# Mutating a minibinder against a Tetrahymena membrane protein

The target was a putative transmembrane protein from Tetrahymena thermophila.

Target sequence: MVLNLLTISSSPQGIQNPNPIVYAHCTLKGLQAGIFLGSVTGAIVNLYQMYYTKAEKNFNWLRVGKYARNSIIPFIFIINKMCYDRLSTSDLQKNQSRAYRIHKNQGQNLVDDLSLGGFFGGAAFGAIQGQKSLSYLLITASLGALSGLMLDFGIVFGKTISNRH

Starting minibinder: SPPPSSPAEALLAILRVTHRFSVDPDDDDEEEDEEAFAYILGFTPADIAALQIFVMVVGGGGERSLRRLDRLLERRDRA

In silico complex, binder last:
Amino acid sequence: MVLNLLTISSSPQGIQNPNPIVYAHCTLKGLQAGIFLGSVTGAIVNLYQMYYTKAEKNFNWLRVGKYARNSIIPFIFIINKMCYDRLSTSDLQKNQSRAYRIHKNQGQNLVDDLSLGGFFGGAAFGAIQGQKSLSYLLITASLGALSGLMLDFGIVFGKTISNRH
Amino acid sequence: SPPPSSPAEALLAILRVTHRFSVDPDDDDEEEDEEAFAYILGFTPADIAALQIFVMVVGGGGERSLRRLDRLLERRDRA
């Protein structure tokens, strides 16, 4: 993770405090899961309102961003609950190994950087466009994070197709 | 483990298996792999599709995570 501010040793045993590294990673996974699931839900609601109720004429990206934004906190809690369960049932050495592998995992670092960079980039874009409400800046942030996730998905999908043979 | 009995239980099971690949995608822990396999045995085709999408979107491990998931799914298909 590019934004990992913790000192990382050359071995798992040198990581004195592994749990914060794992929790920080799981918080980002909660953000990513919330953004993705919220965006899909918002898109489905858009299509329903366009074709069945006819309450909307055009696809509404604001709704996609609202659903993504509103899903972040619940999924951060869900994923961190799972993280707590896993860390509390493992000894220190196993958790040190987890933190080391997470920190060294370039694929995880890429998706974390793209989604977090997209989140803050989306907020900055909204602010430049004159958005003054924190509520709406979080919508543009969530759409930015979604864009980062989709970029990473395209990279992973492209590598998967290329590497299957 | 028993199949999920509700949509909420199915979602939590999918998230739990996805968490296996998002927290520790390179861990070769047989106990955790067997736990993931036990959940997968109860999944519908829709659940499996959702799992594959989630691992691709948030898994971060790229080809390695997807290959490990593919091995578990192939094992399920043979069971």
């Amino acid at each position: 993770m590019v934004l990992n501010l913790l000192t990382i040793s050359s071995s798992p045993q040198g990581i004195q405090n592994p749990n914060p590294i794992v929790y920080a990673h799981c918080t980002l996974k909660g953000l990513q899961a919330g953004i993705f699931l919220g965006s899909v839900t918002g898109a489905i609601v858009n299509l329903y309102q366009m074709y069945y109720t006819k309450a909307e004429k055009n696809f509404n990206w604001l709704r996609v961003g609202k659903y993504a934004r509103n899903s972040i906190i619940p999924f951060i809690f869900i994923i961190n609950k799972m993280c707590y369960d896993r860390l509390s049932t493992s000894d220190l050495q196993k958790n040190q190994s987890r933190a080391y592998r997470i920190h060294k995992n370039q694929g995880q670092n890429l998706v974390d950087d793209l989604s977090l960079g997209g989140f803050f980039g989306g907020a900055a874009f909204g602010a430049i466009q004159g958005q003054k409400s924190l509520s709406y800046l979080l919508i543009t942030a969530s759409l930015g994070a979604l864009s980062g996730l989709m970029l990473d998905f395209g990279i992973v999908f492209g590598k998967t197709i290329s590497n299957r043979h | 483990s028993p199949p999920p009995s509700s949509p909420a239980e199915a979602l939590l099971a999918i998230l739990r298996v996805t968490h296996r690949f998002s927290v520790d995608p390179d861990d070769d822990d047989e106990e955790e792999d067997e736990e993931a396999f036990a959940y997968i045995l109860g999944f519908t085709p829709a659940d499996i599709a959702a799992l594959q999408i989630f691992v691709m979107v948030v898994g971060g491990g790229g080809e390695r995570s997807l290959r490990r998931l593919d091995r578990l799914l192939e094992r399920r298909d043979r069971a």

All structures and mutational effects were computed, and none was measured in an experiment.

## Step 1: R16K, V23Y, D27E and F54A

With R16K, V23Y, D27E and F54A, predicted affinity fell sharply. The variant could not be placed reliably, leaving only the old contacts to interpret. Binder Phe54, in helix 3, had rested on target Ala33, Phe36 and Leu37, a hydrophobic patch that alanine would cover poorly. In helix 1, Arg16 had lain against target Met82 and Val23 had made only glancing contact, while loop residue Asp27 had paired with target Arg101. The starting design remained the template.

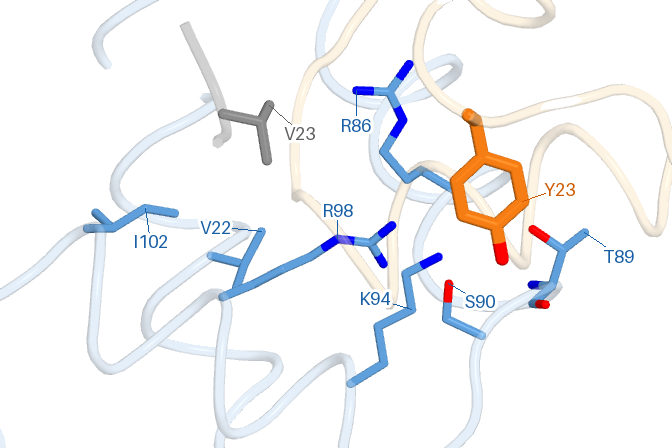
V23Y overlaid on the earlier pose, with the old side chain gray, the new one orange and target residues, including Val22, Arg86 and Arg98, blue. Throughout, dashed lines are the polar contacts of just the one model drawn; the text counts only contacts that most of the models share.

## Step 2: D26P and V58M

D26P and V58M together were predicted to be strongly deleterious, and no dependable pose emerged. Binder Val58, in helix 3, had packed against target Gln32 and made a backbone hydrogen bond to Lys29; the longer methionine may not have fitted. Loop residue Asp26 had only brushed the target. Both mutations were dropped.

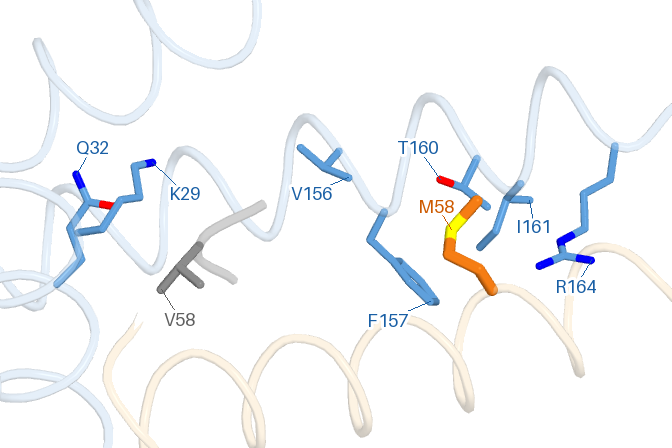
V58M overlaid on the earlier pose, near target Lys29, Gln32 and Phe157.

## Step 3: H19F and S22A

Computed binding went up with H19F and S22A, both in helix 1. Binder His19 had contacted target Met82 and Arg86, whereas phenylalanine reached Cys26, Ile79, Cys83 and Arg86. A nonpolar ring plausibly suited this largely hydrophobic site better. Ala22 kept the backbone hydrogen bond to target Gln108 but not the one to His25. This variant became the template.

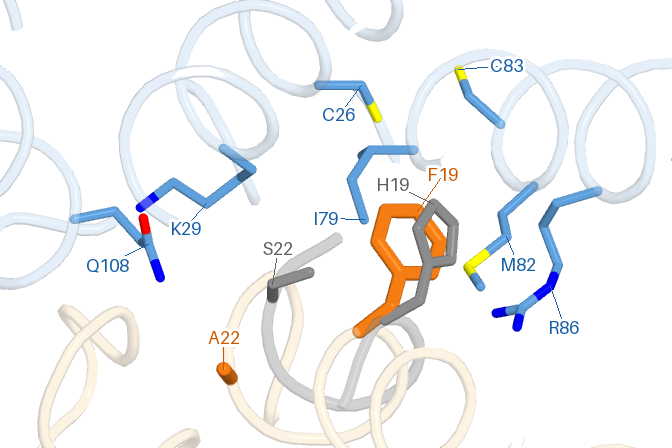
H19F and S22A, with target Cys26, Ile79, Cys83, Arg86 and Gln108.

## Step 4: L12I, A22P, D26S and E63D

The combination of L12I, A22P, D26S and E63D was predicted to be very harmful and was discarded without yielding a trustworthy complex. Binder Ala22 had hydrogen-bonded to target Gln108 through its backbone, which proline could have distorted within helix 1. Shortening loop residue Glu63 also risked its hydrogen bond to target Asn163. Leu12 and Asp26 had been marginal contacts.

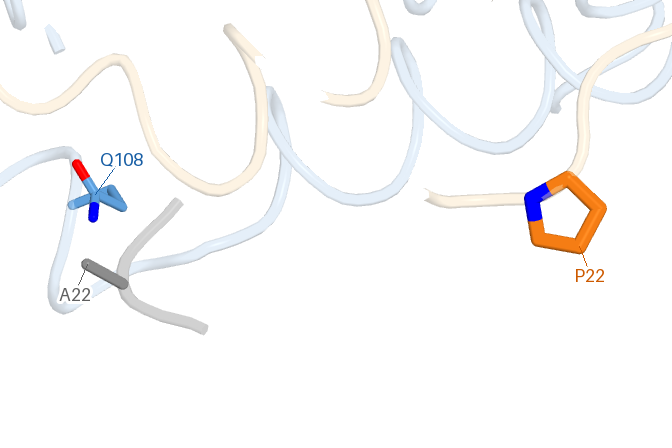
A22P overlaid on the earlier pose, beside target Gln108.

## Step 5: V23I and G59A

Predicted affinity increased with V23I and G59A. At helix 1 position 23, valine had merely grazed the target, but isoleucine packed against its Val22, Cys26, Cys83, Arg86 and Arg98, suggesting that the extra carbon helped fill a gap. In the loop after helix 3, Ala59 made a backbone hydrogen bond to target Gln108. Binder Leu11 and Pro25 also gained contacts. Both mutations were carried forward.

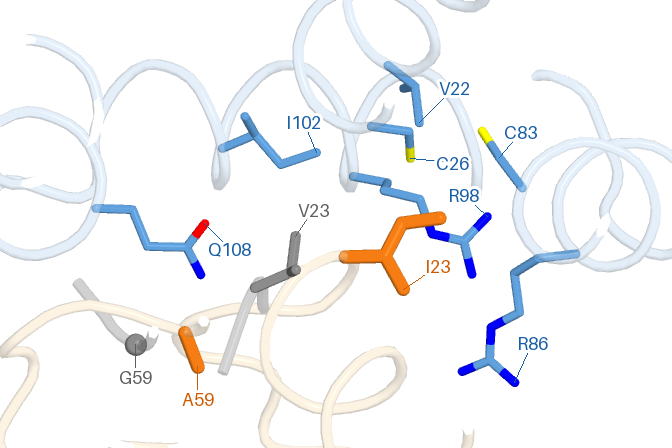
V23I and G59A, with target Val22, Cys26, Cys83, Arg86 and Gln108.

## Step 6: R20I, D24S and D28E

R20I, D24S and D28E were jointly predicted to be beneficial. Binder Arg20, in helix 1, had sat close to target Arg86, so a neutral isoleucine probably relieved repulsion, although binder Arg16 now approached that same arginine. In the following loop, Ser24 traded salt bridges with target Arg86, Arg98 and Arg101 for a hydrogen bond to Arg98, hardly an obvious gain. Position 28 had no lasting contact before or after. The template took on all three.

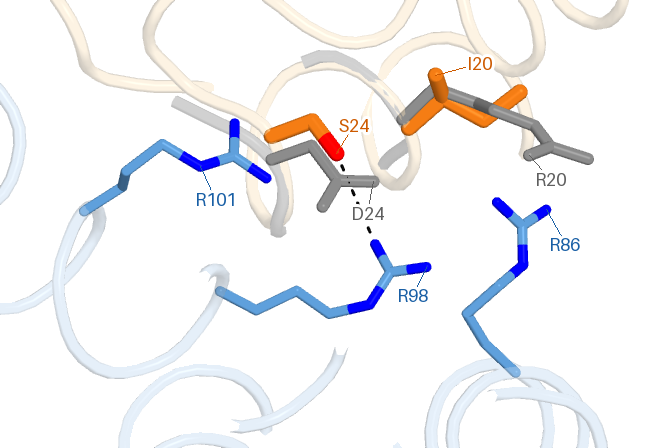
D24S and R20I, with target Arg86, Arg98 and Arg101.

## Step 7: F19Y, P25F, E35R and R67E

F19Y, P25F, E35R and R67E sent computed binding far down. E35R, in helix 2, broke a salt bridge to target Arg86 and reversed the charge near a basic surface, making it a plausible culprit. Binder Tyr19 kept the phenylalanine's partners, Phe25 still lay against target Ile102, Asn105 and Gln108, and position 67, in helix 4, stayed out of contact. The template was unchanged.

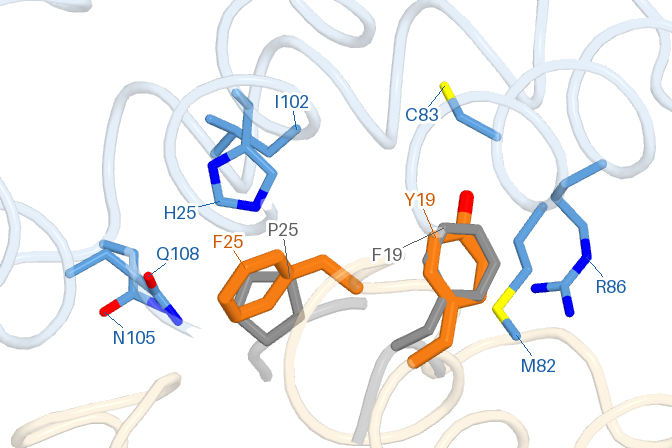
F19Y and P25F, with target His25, Met82, Cys83, Arg86 and Asn105.

## Step 8: E35N, I53R and L66E

For E35N, I53R and L66E, the prediction was strongly deleterious. Binder Asn35 lost the salt bridge to target Arg86, and Arg53, in helix 3, gave up the isoleucine's packing on target Phe36. Either the missing charge pair or the missing hydrophobic contact could have been costly. In helix 4, Glu66 lost the leucine's faint contacts. None was kept.

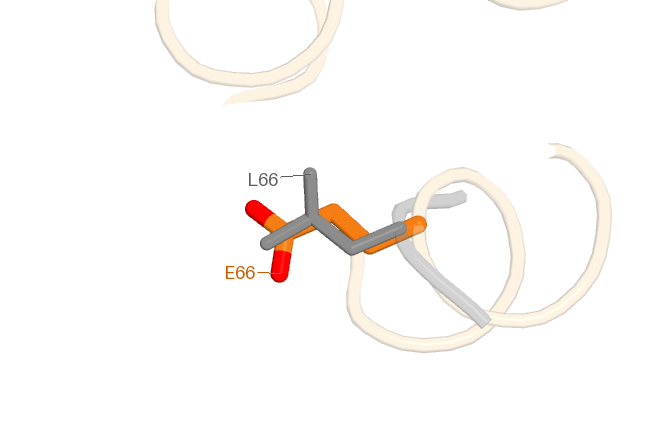
L66E, with the old binder overlaid on the new pose and no target residue close enough to draw.

## Step 9: L11A, R16Y, D26Y and R67L

L11A, R16Y, D26Y and R67L lowered predicted affinity greatly, and the template stayed. Binder Leu11, in helix 1, had packed on target Leu37, Arg16 had leaned on Met82, and Asp26 had hydrogen-bonded to Asn105; Arg67 had no steady partner. Alanine would have offered less hydrophobic surface and the tyrosines more bulk, but without a credible pose the cause remained open.

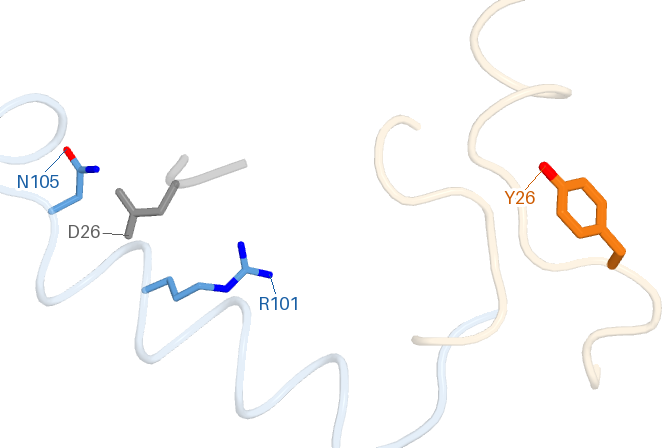
D26Y overlaid on the earlier pose, near target Arg101 and Asn105.

## Step 10: L11E, R16Y and F19Y

In helix 1, L11E, R16Y and F19Y were predicted to be highly harmful and were rejected. Binder Tyr16 replaced repulsion from target Arg86 with a hydrogen bond, and Tyr19 hydrogen-bonded to the backbone of target Met82 and Cys83. However, Tyr19 no longer packed on Arg86, Glu11 scarcely reached Leu37, and binder Val57 left target Phe153. Polar groups on this hydrophobic face may have cost more than the new bonds repaid.

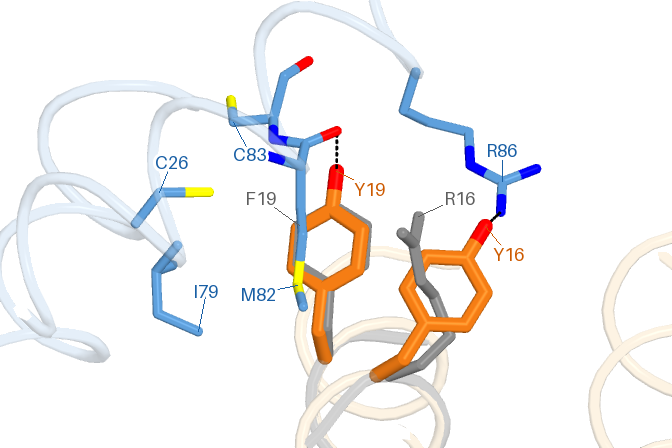
F19Y and R16Y, with target Cys26, Ile79, Met82, Cys83 and Arg86.

## Step 11: T18V, D26P, F54L and G60P

Together, T18V, D26P, F54L and G60P were predicted to be helpful, and they entered the template. Binder Leu54 shifted from target Phe36 and Leu37 to Ala33, while Phe19 regained Cys26 and Ile79, and Leu12 met Ile78. Val18, in helix 1, had no steady contact, Pro26 lost the hydrogen bond to target Asn105, and Pro60 only skimmed Lys29. These contacts did not clearly explain the gain, though the prolines may have stiffened their loops. Proline 26 was tolerated here, which pointed toward V58M as the problem in step 2.

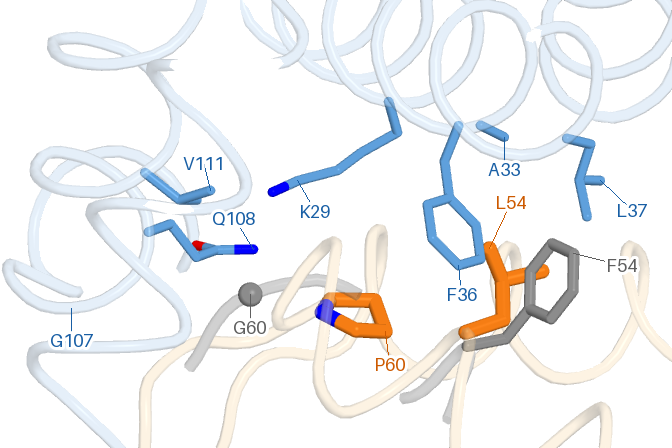
F54L and G60P, with target Lys29, Ala33, Phe36 and Leu37.

## Step 12: A22L and E32Y

Computed binding dropped steeply with A22L and E32Y. The binder adopted a different pose, so Leu22's new packing on target Phe36, Met150 and Phe153 was no addition to the old interface. Leucine may have been too large for the alanine's place near target His25 and Gln108. Meanwhile, loop residue Tyr32 lost the glutamate's salt bridges to target Arg86 and Arg98. Neither mutation was retained.

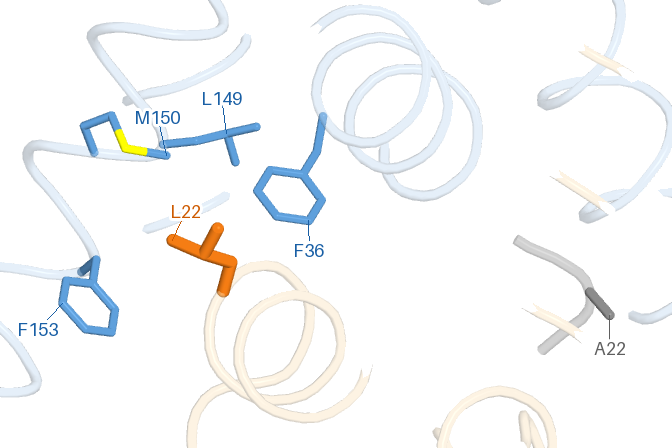
A22L, with the old binder overlaid on the new pose, near target Phe36, Met150 and Phe153.

## Step 13: R16K and E63V

R16K with E63V caused a large decrease in predicted affinity and left the pose uncertain. Valine could not have maintained the salt bridge from binder Glu63 to target Lys159. Lysine kept the charge at position 16 but may have packed differently on target Met82, and it had also featured in step 1. The template was kept.

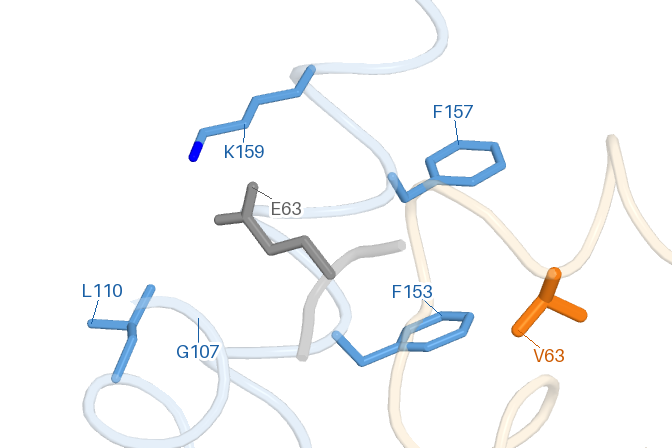
E63V overlaid on the earlier pose, near target Phe153, Phe157 and Lys159.

## Step 14: L11Y and G62S

The pair L11Y and G62S was predicted to be severely deleterious and was set aside. Binder Tyr11 improved on the leucine's light contacts, packing on target Leu37 and Phe75 and hydrogen-bonding to Thr41. Yet binder Glu35 lost target Arg86, and Ile53 lost Phe36. The larger ring may have displaced the binder, or Ser62, which only brushed the target, may have strained a loop that needed glycine.

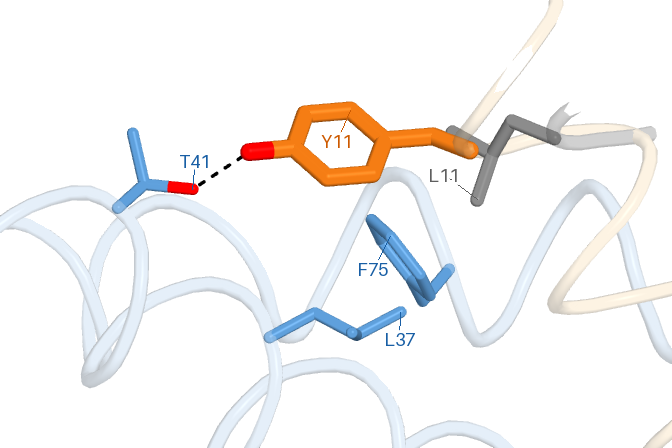
L11Y, with target Leu37, Thr41 and Phe75.

## Step 15: L12F, P26S, E31L and E32L

With L12F, P26S, E31L and E32L, computed binding went down heavily and no convincing pose was found. Leucine could not have replaced binder Glu32's salt bridges to target Arg86 and Arg98, echoing step 12. Phenylalanine might also have crowded target Ile78, where Leu12 had packed. Pro26 and Glu31 had been peripheral loop contacts. The template stood.

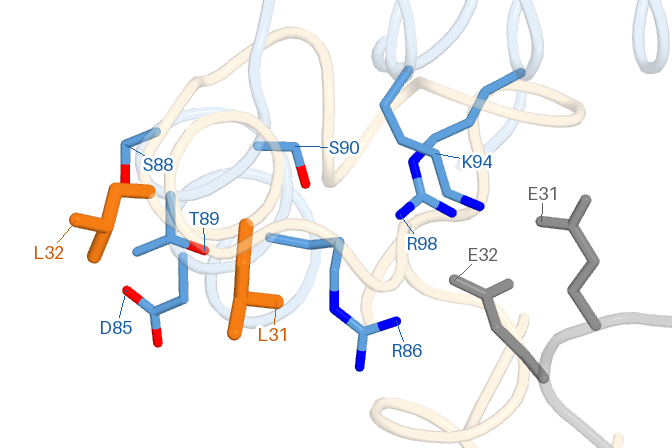
E32L and E31L overlaid on the earlier pose, near target Arg86, Lys94 and Arg98.

## What the target favored

The best design came from step 11 and included the mutations from steps 3, 5 and 6. Its predicted binding was far better than the start's, with a confidently modelled interface.

Final minibinder: SPPPSSPAEALLAILRVVFIFAISPPDEDEEEDEEAFAYILGFTPADIAALQILVMVVAPGGERSLRRLDRLLERRDRA

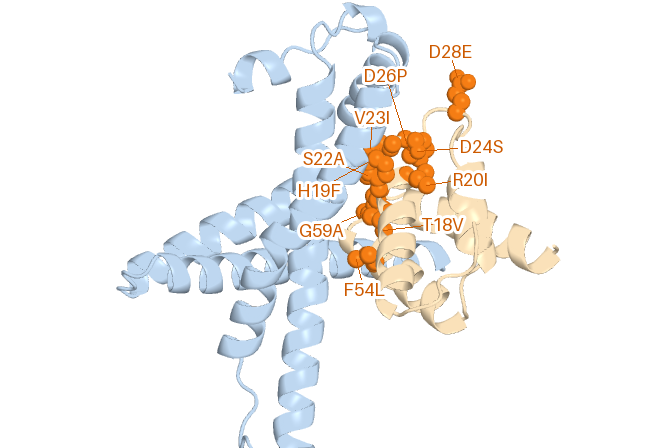
The final complex, with the target pale blue, the binder pale orange and side chains differing from the start as orange spheres.

The predictions favored two hydrophobic contact areas. On binder helix 1, Phe19 sat among target Cys26, Ile79, Met82, Cys83 and Arg86, supported by aliphatic Leu12, Leu15 and Ile23, with Arg16 against Met82. On helix 3, the nonpolar Ile53, Leu54, Met56, Val57 and Val58 covered the surface around target Gln32, Ala33, Phe36 and Phe153.

Around these areas, the predictions favored acidic binder residues: Glu32 for target Arg86 and Arg98, Glu35 for Arg86, and Glu63 for Lys159. They also favored a neutral position 20, a small residue at 22 and Pro25 against target Arg101 and Asn105.

Since mutations always came in groups, individual effects remained inferences. With that caveat, the predictions argued against removing those three glutamates, placing charges at 11 or 53, using tyrosine at 19, replacing Arg16 with lysine or tyrosine, and enlarging positions 22 or 58.